# A minibinder against dephospho-CoA kinase

The target is dephospho-CoA kinase from Bacillaceae.

Target sequence: MLLGLNPDEVRLADHSPGWKTEFQKVRKNLLENTNIPDSHIAHIGSTAITGIPAKPVIDVMAAVEDLAAIDKQLIAGLRAAGFLQLKVKRPGEMVFARFADEDYKIKTHFLHLVEYEGVLWKNLLFFRDYLNDNEDARKEYVQLKLDYIKNISTGIKAYTEYKESFVNRITELRGTEEK

Starting binder sequence: QSRKEEMQELMSEVRSDMLQADPDIDDDLGELFALLISSSSSSDSDDDDGSSSEEDRQEAQELLQKLERKFQSGEFQSPADKHLFRVLRRLFQQ

Here is the predicted structure of the unmutated complex.
Amino acid sequence: MLLGLNPDEVRLADHSPGWKTEFQKVRKNLLENTNIPDSHIAHIGSTAITGIPAKPVIDVMAAVEDLAAIDKQLIAGLRAAGFLQLKVKRPGEMVFARFADEDYKIKTHFLHLVEYEGVLWKNLLFFRDYLNDNEDARKEYVQLKLDYIKNISTGIKAYTEYKESFVNRITELRGTEEK
Amino acid sequence: QSRKEEMQELMSEVRSDMLQADPDIDDDLGELFALLISSSSSSDSDDDDGSSSEEDRQEAQELLQKLERKFQSGEFQSPADKHLFRVLRRLFQQ
């Protein structure tokens, strides 16, 4: 199974059972190299949603009790598991990536480090679970991704912004249903 | 071209050093490396964004200057940090 995209490539891959297998390998590596409990590691994103196409990049979520209290031993353990920290400007999240190449051009996995039971933890799990349980939402999401690729330029940032509107709408459902 | 091969060898050396690095790596070195790998590709996950390369270039230049002062003053505590800085400095001079 081939993960990652070449720098000029914009492609969705058909859903692969291998994505779940790859997540389990990452989970094992994290358990072996860090003190993150198994209950704090989750497969998220499009590759964790049954039967839909996705970019062949695995999103993993891991959680700690307090992001402000991260020690260097955890960072070194993530590094030993193949995860290198990225510079991102999103509050409440630290992002790491695995790469297929020695030039760091092809990201194959993302690890999203968040606070356990925080807003982002809950939203990312809700998005995954809602789409797994709601065929109409899945179909809408798939059509949105296909329309983007068919009709819009190859800009990665434009695709992300288009997708973010849908994701926000779904995660707002968590707030209205959990009252 | 031999310059492309030199860049690839430097990147391979950085990858090896970072994967084997001591937990006590200098914080500014870690930030510089994170900038390097964050701006290297346009491949994003379905749930993730990249950042602007213009602001990243300016931030990298400021970190390089700060790290150069540390290097000249002998403030790096480990030979591994000194070596990693030399390699990263060469990568950004291209």

All structures and all effects of sequence changes described here are computed predictions, not measurements.

## Helix 1 and the loops

With R to K at position 15 and I to G at position 25, the binder's predicted association with the target deteriorates. Binder R15, in helix 1, rests against target E102 and Y104, while loop residue I25 only grazes target K72 and R79. The mutant cannot be placed reliably. Either the shorter basic side chain or a floppier loop could be responsible, and the starting design remains the current lead.

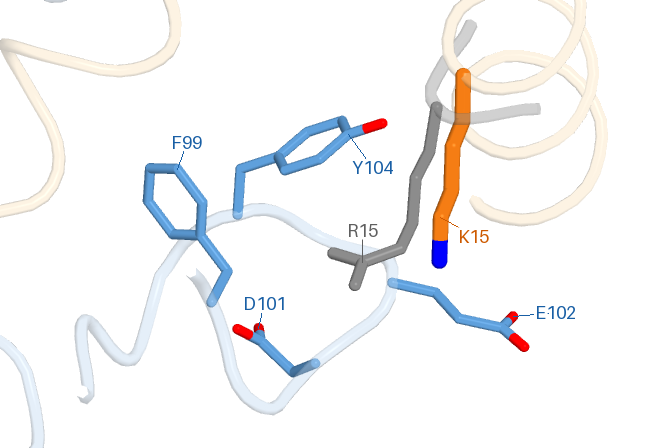
R to K at position 15 beside target F99, D101, E102 and Y104, with the old side chain gray, the new one orange and target residues blue. Throughout, dashed lines are the polar contacts of just the one model drawn; the text counts only contacts that most of the models share.

S to G at position 43 has essentially no effect on predicted binding. This loop serine only brushes target F110, and glycine makes no lasting contact, so there is probably little to lose in this pose. The serine stays.

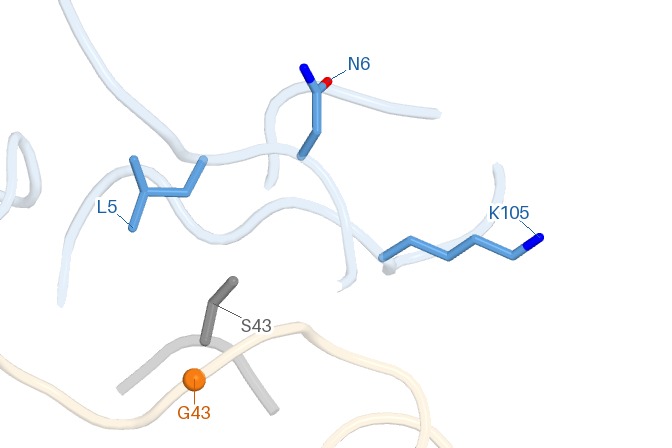
S to G at position 43, with target L5, N6 and K105.

Setting V to A at position 14, I to L at position 25 and D to N at position 46 against the current lead gives the mutant a large predicted advantage. Binder position 14 still just reaches target Y104, and position 25 stays at the fringe of K72 and R79. Loop residue 46, however, leaves its faint contacts with target Y141 and K163 for a backbone hydrogen bond to R90.

The pose shifts too. Binder M11 gains a backbone hydrogen bond to target Y104, R15 gives up packing on E102 but bonds to the backbone of F99, and L19 settles against G82. Removing a charge from a very acidic loop may help, but no substitution can be credited alone. All three are carried forward.

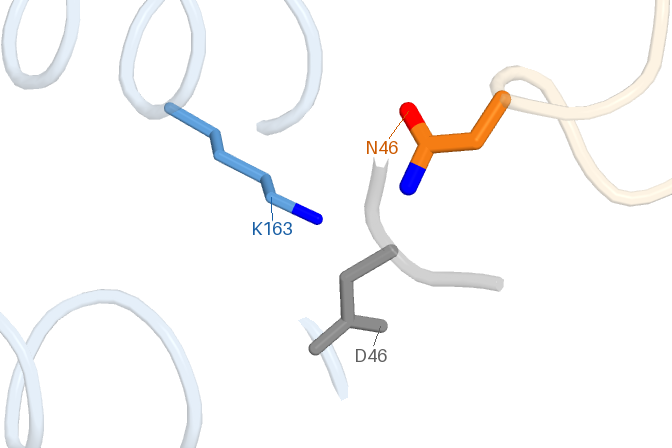
D to N at position 46 with target K163, the old binder laid onto the new pose.

## Around target R79, K87 and Y104

Once M to E at position 11 is made, the predicted interaction is severely undermined. Binder M11 lies along target D103 and Y104, and with glutamate the complex has no dependable geometry. A carboxylate beside target E102 and D103 is presumably repelled, so the substitution is dropped.

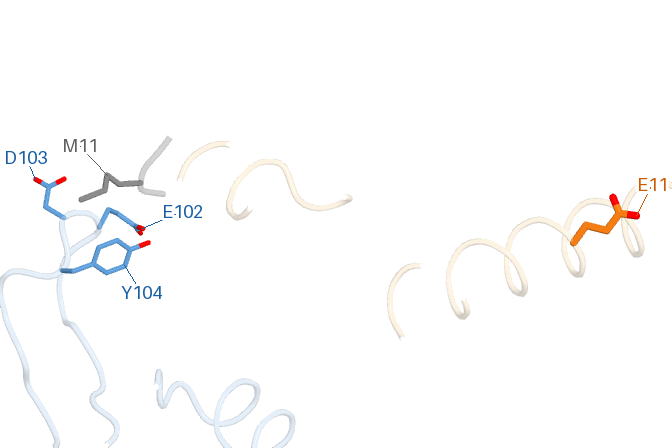
M to E at position 11 near target E102, D103 and Y104, the mutant laid onto the earlier pose.

Under M to Y at position 18, predicted binding is much worse. This helix 1 residue keeps its backbone hydrogen bond to target R79, and the ring adds packing on R79 and L84. Binder A21 and A34 also gain contacts. But the bonds from binder M11 to target Y104 and from R15 to F99 disappear, as does L19's packing on G82. The bulkier residue may unseat the helix, costing more than it gains. Methionine stays.

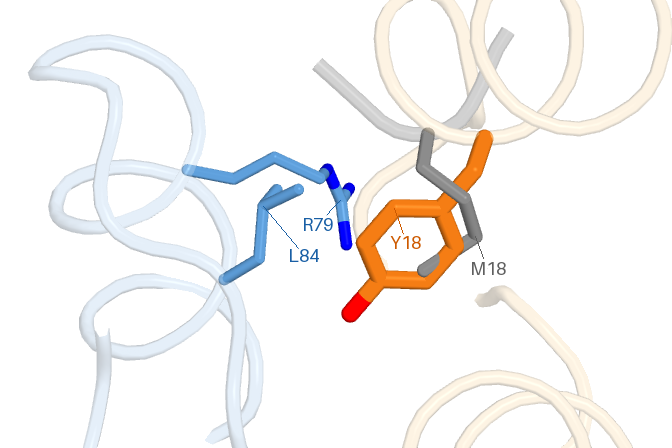
M to Y at position 18, with target R79 and L84.

With S to V at position 38, the modelled association deteriorates sharply. Binder S38, just past helix 2, hydrogen-bonds to the backbone of target K87. Valine has no hydroxyl to do this, which probably explains why no convincing pose emerges. The current lead stands.

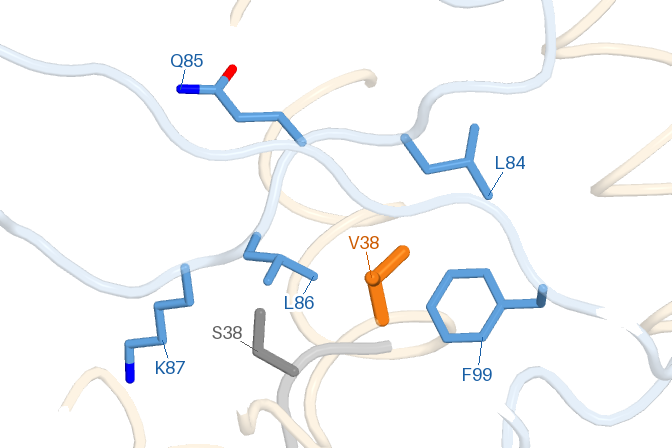
S to V at position 38, with target L84, Q85, L86, K87 and F99.

Combining M to Q at position 18, D to E at position 24 and D to G at position 44 greatly weakens predicted binding. In the current lead, M18 makes its backbone bond to target R79, while the two loop aspartates only skim target K72 and K55, respectively. The mutant's placement is too uncertain to apportion blame, and none of the three is kept.

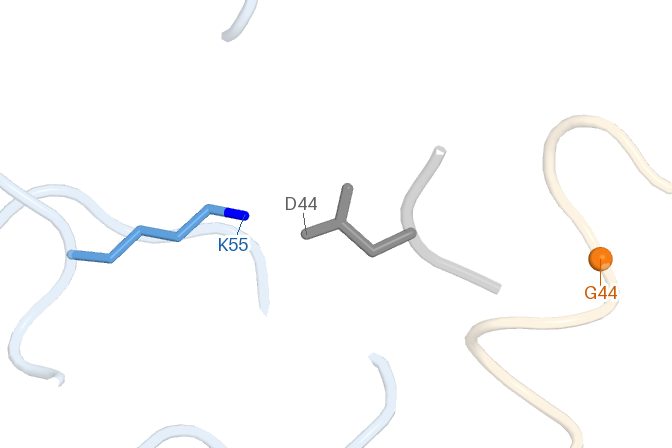
D to G at position 44 with target K55, the mutant laid onto the earlier pose.

M to Q at position 18, alone, versus the current lead: the predicted advantage goes heavily to the lead. The binder adopts a different pose, where Q18 has no persistent target contact, so this substitution could by itself account for the previous result. Glutamine has the same backbone as methionine, which suggests that a flexible, nonpolar side chain is what holds the helix in position for the bond to target R79.

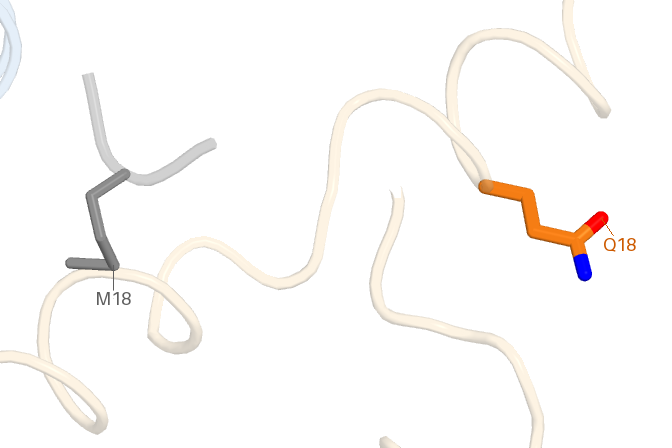
M to Q at position 18, the old binder laid onto the new pose, with no target residue close enough to draw.

Once D to E at position 22 and L to S at position 25 are made, the computed interaction is badly undermined. Binder D22 forms a backbone hydrogen bond to target R79, and L25 sits at the edge of K72 and R79. The mutant finds no well-defined pose. A longer acid or the loss of a hydrophobic side chain might reshape this loop, but the two effects cannot be separated. Both substitutions are discarded.

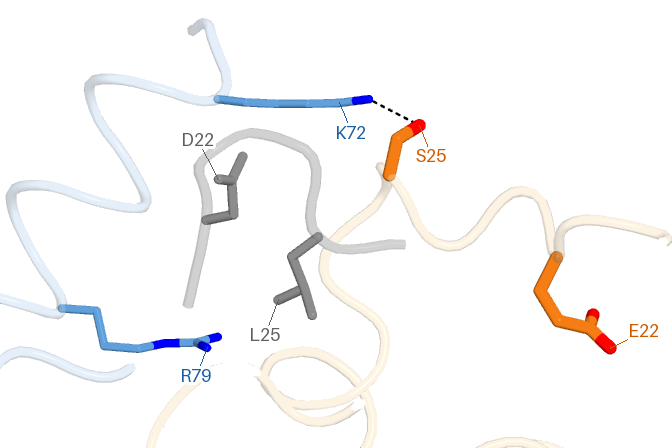
D to E at position 22 and L to S at position 25, with target K72 and R79.

Under M to R at position 11, predicted binding is better. Arginine preserves methionine's packing on target D103 and Y104 and the backbone bond to Y104, and adds a salt bridge to D103. Binder L36 now packs against Y104 as well. Taken with the glutamate mutant, this suggests that the acidic target loop rewards a long, positive side chain. This mutant becomes the current lead.

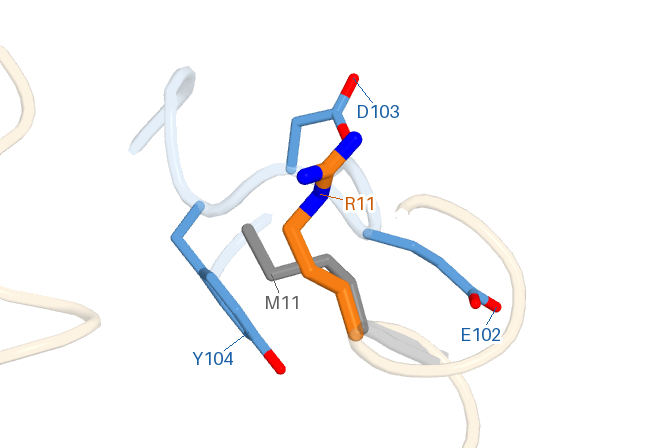
M to R at position 11, with target E102, D103 and Y104.

## Helix 2 and the serine- and aspartate-rich loop

With F to H at position 33, the predicted association falls off steeply. Binder F33, in helix 2, packs against target L84 and Y104, and the histidine mutant has no trustworthy pose. A smaller, more polar ring probably suits this hydrophobic patch poorly, so phenylalanine is retained.

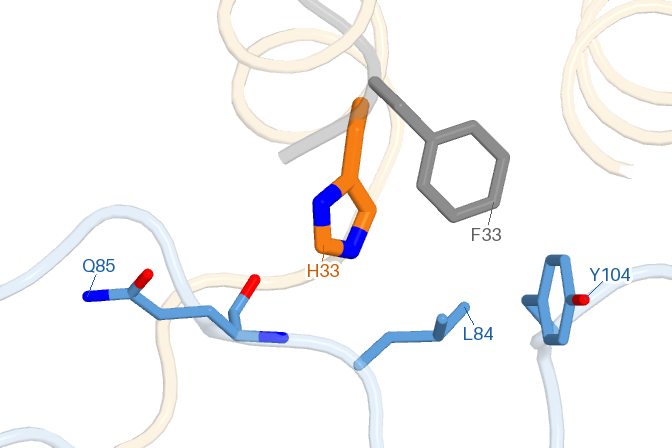
F to H at position 33, with target L84, Q85 and Y104.

Pairing S to V at position 38 with N to L at position 46 strongly weakens modelled binding. In the current lead, S38 both bonds to and packs on target K87. Binder N46 hydrogen-bonds to target D59, keeps its backbone bond to R90, and packs on F110 and H112. Neither replacement has a polar side chain, and the pose becomes indeterminate. Since valine was already very costly alone, leucine's share is unknown. Neither is kept.

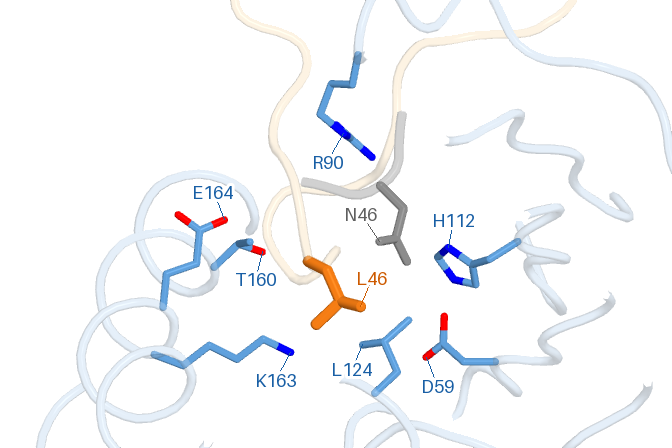
N to L at position 46 among target D59, R90, H112, L124, T160, K163 and E164, the mutant laid onto the earlier pose.

Comparing L to I at position 35 plus D to E at position 47 with the current lead, the predicted advantage goes to the mutant. In helix 2, isoleucine makes only slight contact with target K87, where leucine packed against it. In the loop, E47 retains aspartate's packing on target L86 and salt bridge to K107, and now packs along K107 too. The extra methylene is a plausible source of the gain, though neither substitution is tested alone. Both are carried forward.

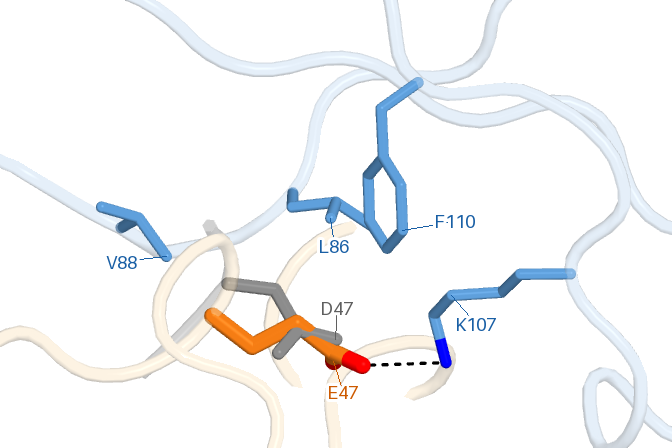
D to E at position 47, with target L86, V88, K107 and F110.

Once F to H at position 33, D to S at position 48 and S to P at position 53 are made, the predicted interaction is greatly undermined. Besides F33's packing on target L84 and Y104, the changes affect binder D48, which has a backbone bond to target R90 and a salt bridge to K157, though it lies near the like-charged E161. Binder S53, in helix 3, has no regular target contact. The mutant's pose is unresolved, and histidine alone may explain that. The current lead is unchanged.

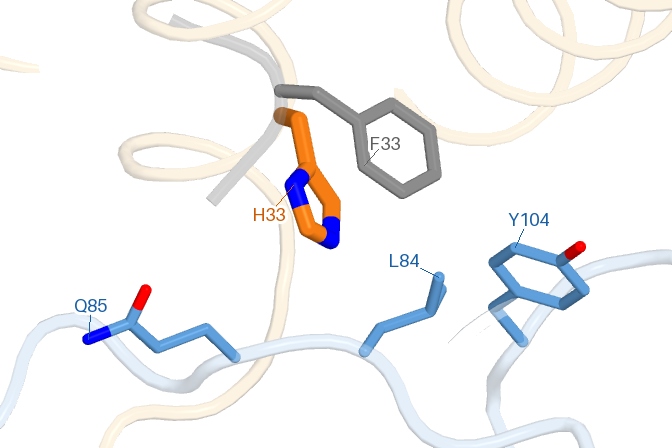
F to H at position 33, with target L84, Q85 and Y104.

Under Q to R at position 8, S to E at position 38 and K to R at position 82, predicted binding is worse. Binder R8 turns a glancing contact with target D103 into a salt bridge, while binder position 82, in helix 4, has no steady contact either way. E38 loses serine's hydrogen bond and only grazes target K87.

Binder I35 and E59 gain contacts with target K87, and S40 with Y104, but D44 lets go of target K55 and F110, and S45 of R90. Losing the serine is a likely cause, as with valine, though it is not isolated here. The substitutions are not kept.

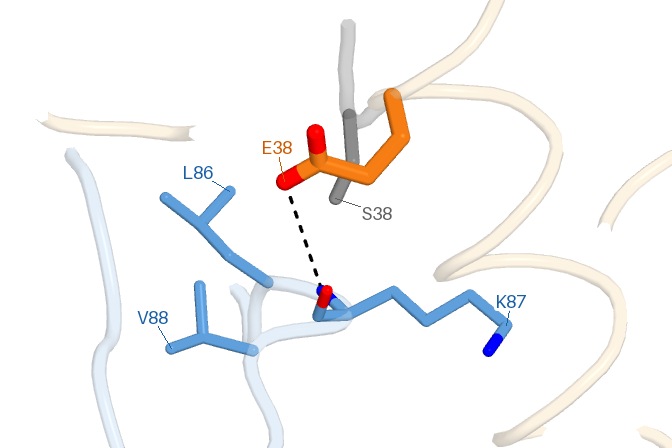
S to E at position 38, with target L86, K87 and V88.

## The interface as a whole

The best design carries R11, A14, L25, I35, N46 and E47. Its modelled interface is confident, and it is predicted to bind far better than the starting binder.

Final binder sequence: QSRKEEMQELRSEARSDMLQADPDLDDDLGELFAILISSSSSSDSNEDDGSSSEEDRQEAQELLQKLERKFQSGEFQSPADKHLFRVLRRLFQQ

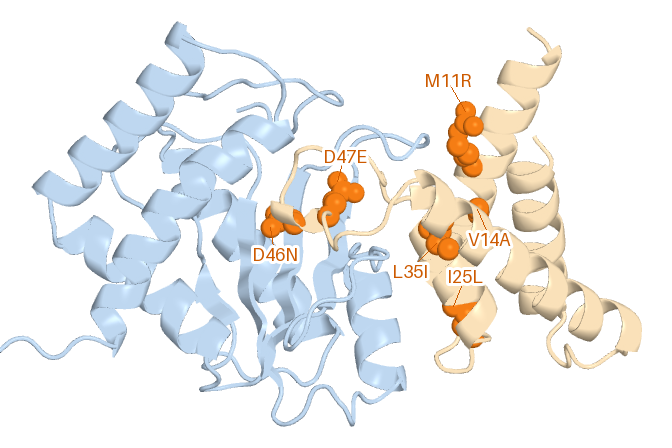
The final complex, with the target pale blue, the binder pale orange and side chains that differ from the start as orange spheres.

The predictions favor a hydrophobic center, with binder F33, A34, L36 and I37 covering target L84, L86, F99 and Y104. Beside it, they favor long, basic side chains at binder positions 11 and 15, facing target E102 and D103. Position 18 does best with methionine, near target R79, and position 38 with a small hydroxyl that can reach the backbone of target K87. In the loop, the favored design has a neutral amide at position 46 for target D59 and a long acid at 47 for K107, although both arrive alongside other substitutions.

The predictions disfavor an acid at binder position 11, tyrosine or glutamine at 18, histidine at 33, and valine or, less certainly, glutamate at 38. They also caution against adding a local contact at the expense of the hydrogen bonds that appear to seat helix 1 and the loop.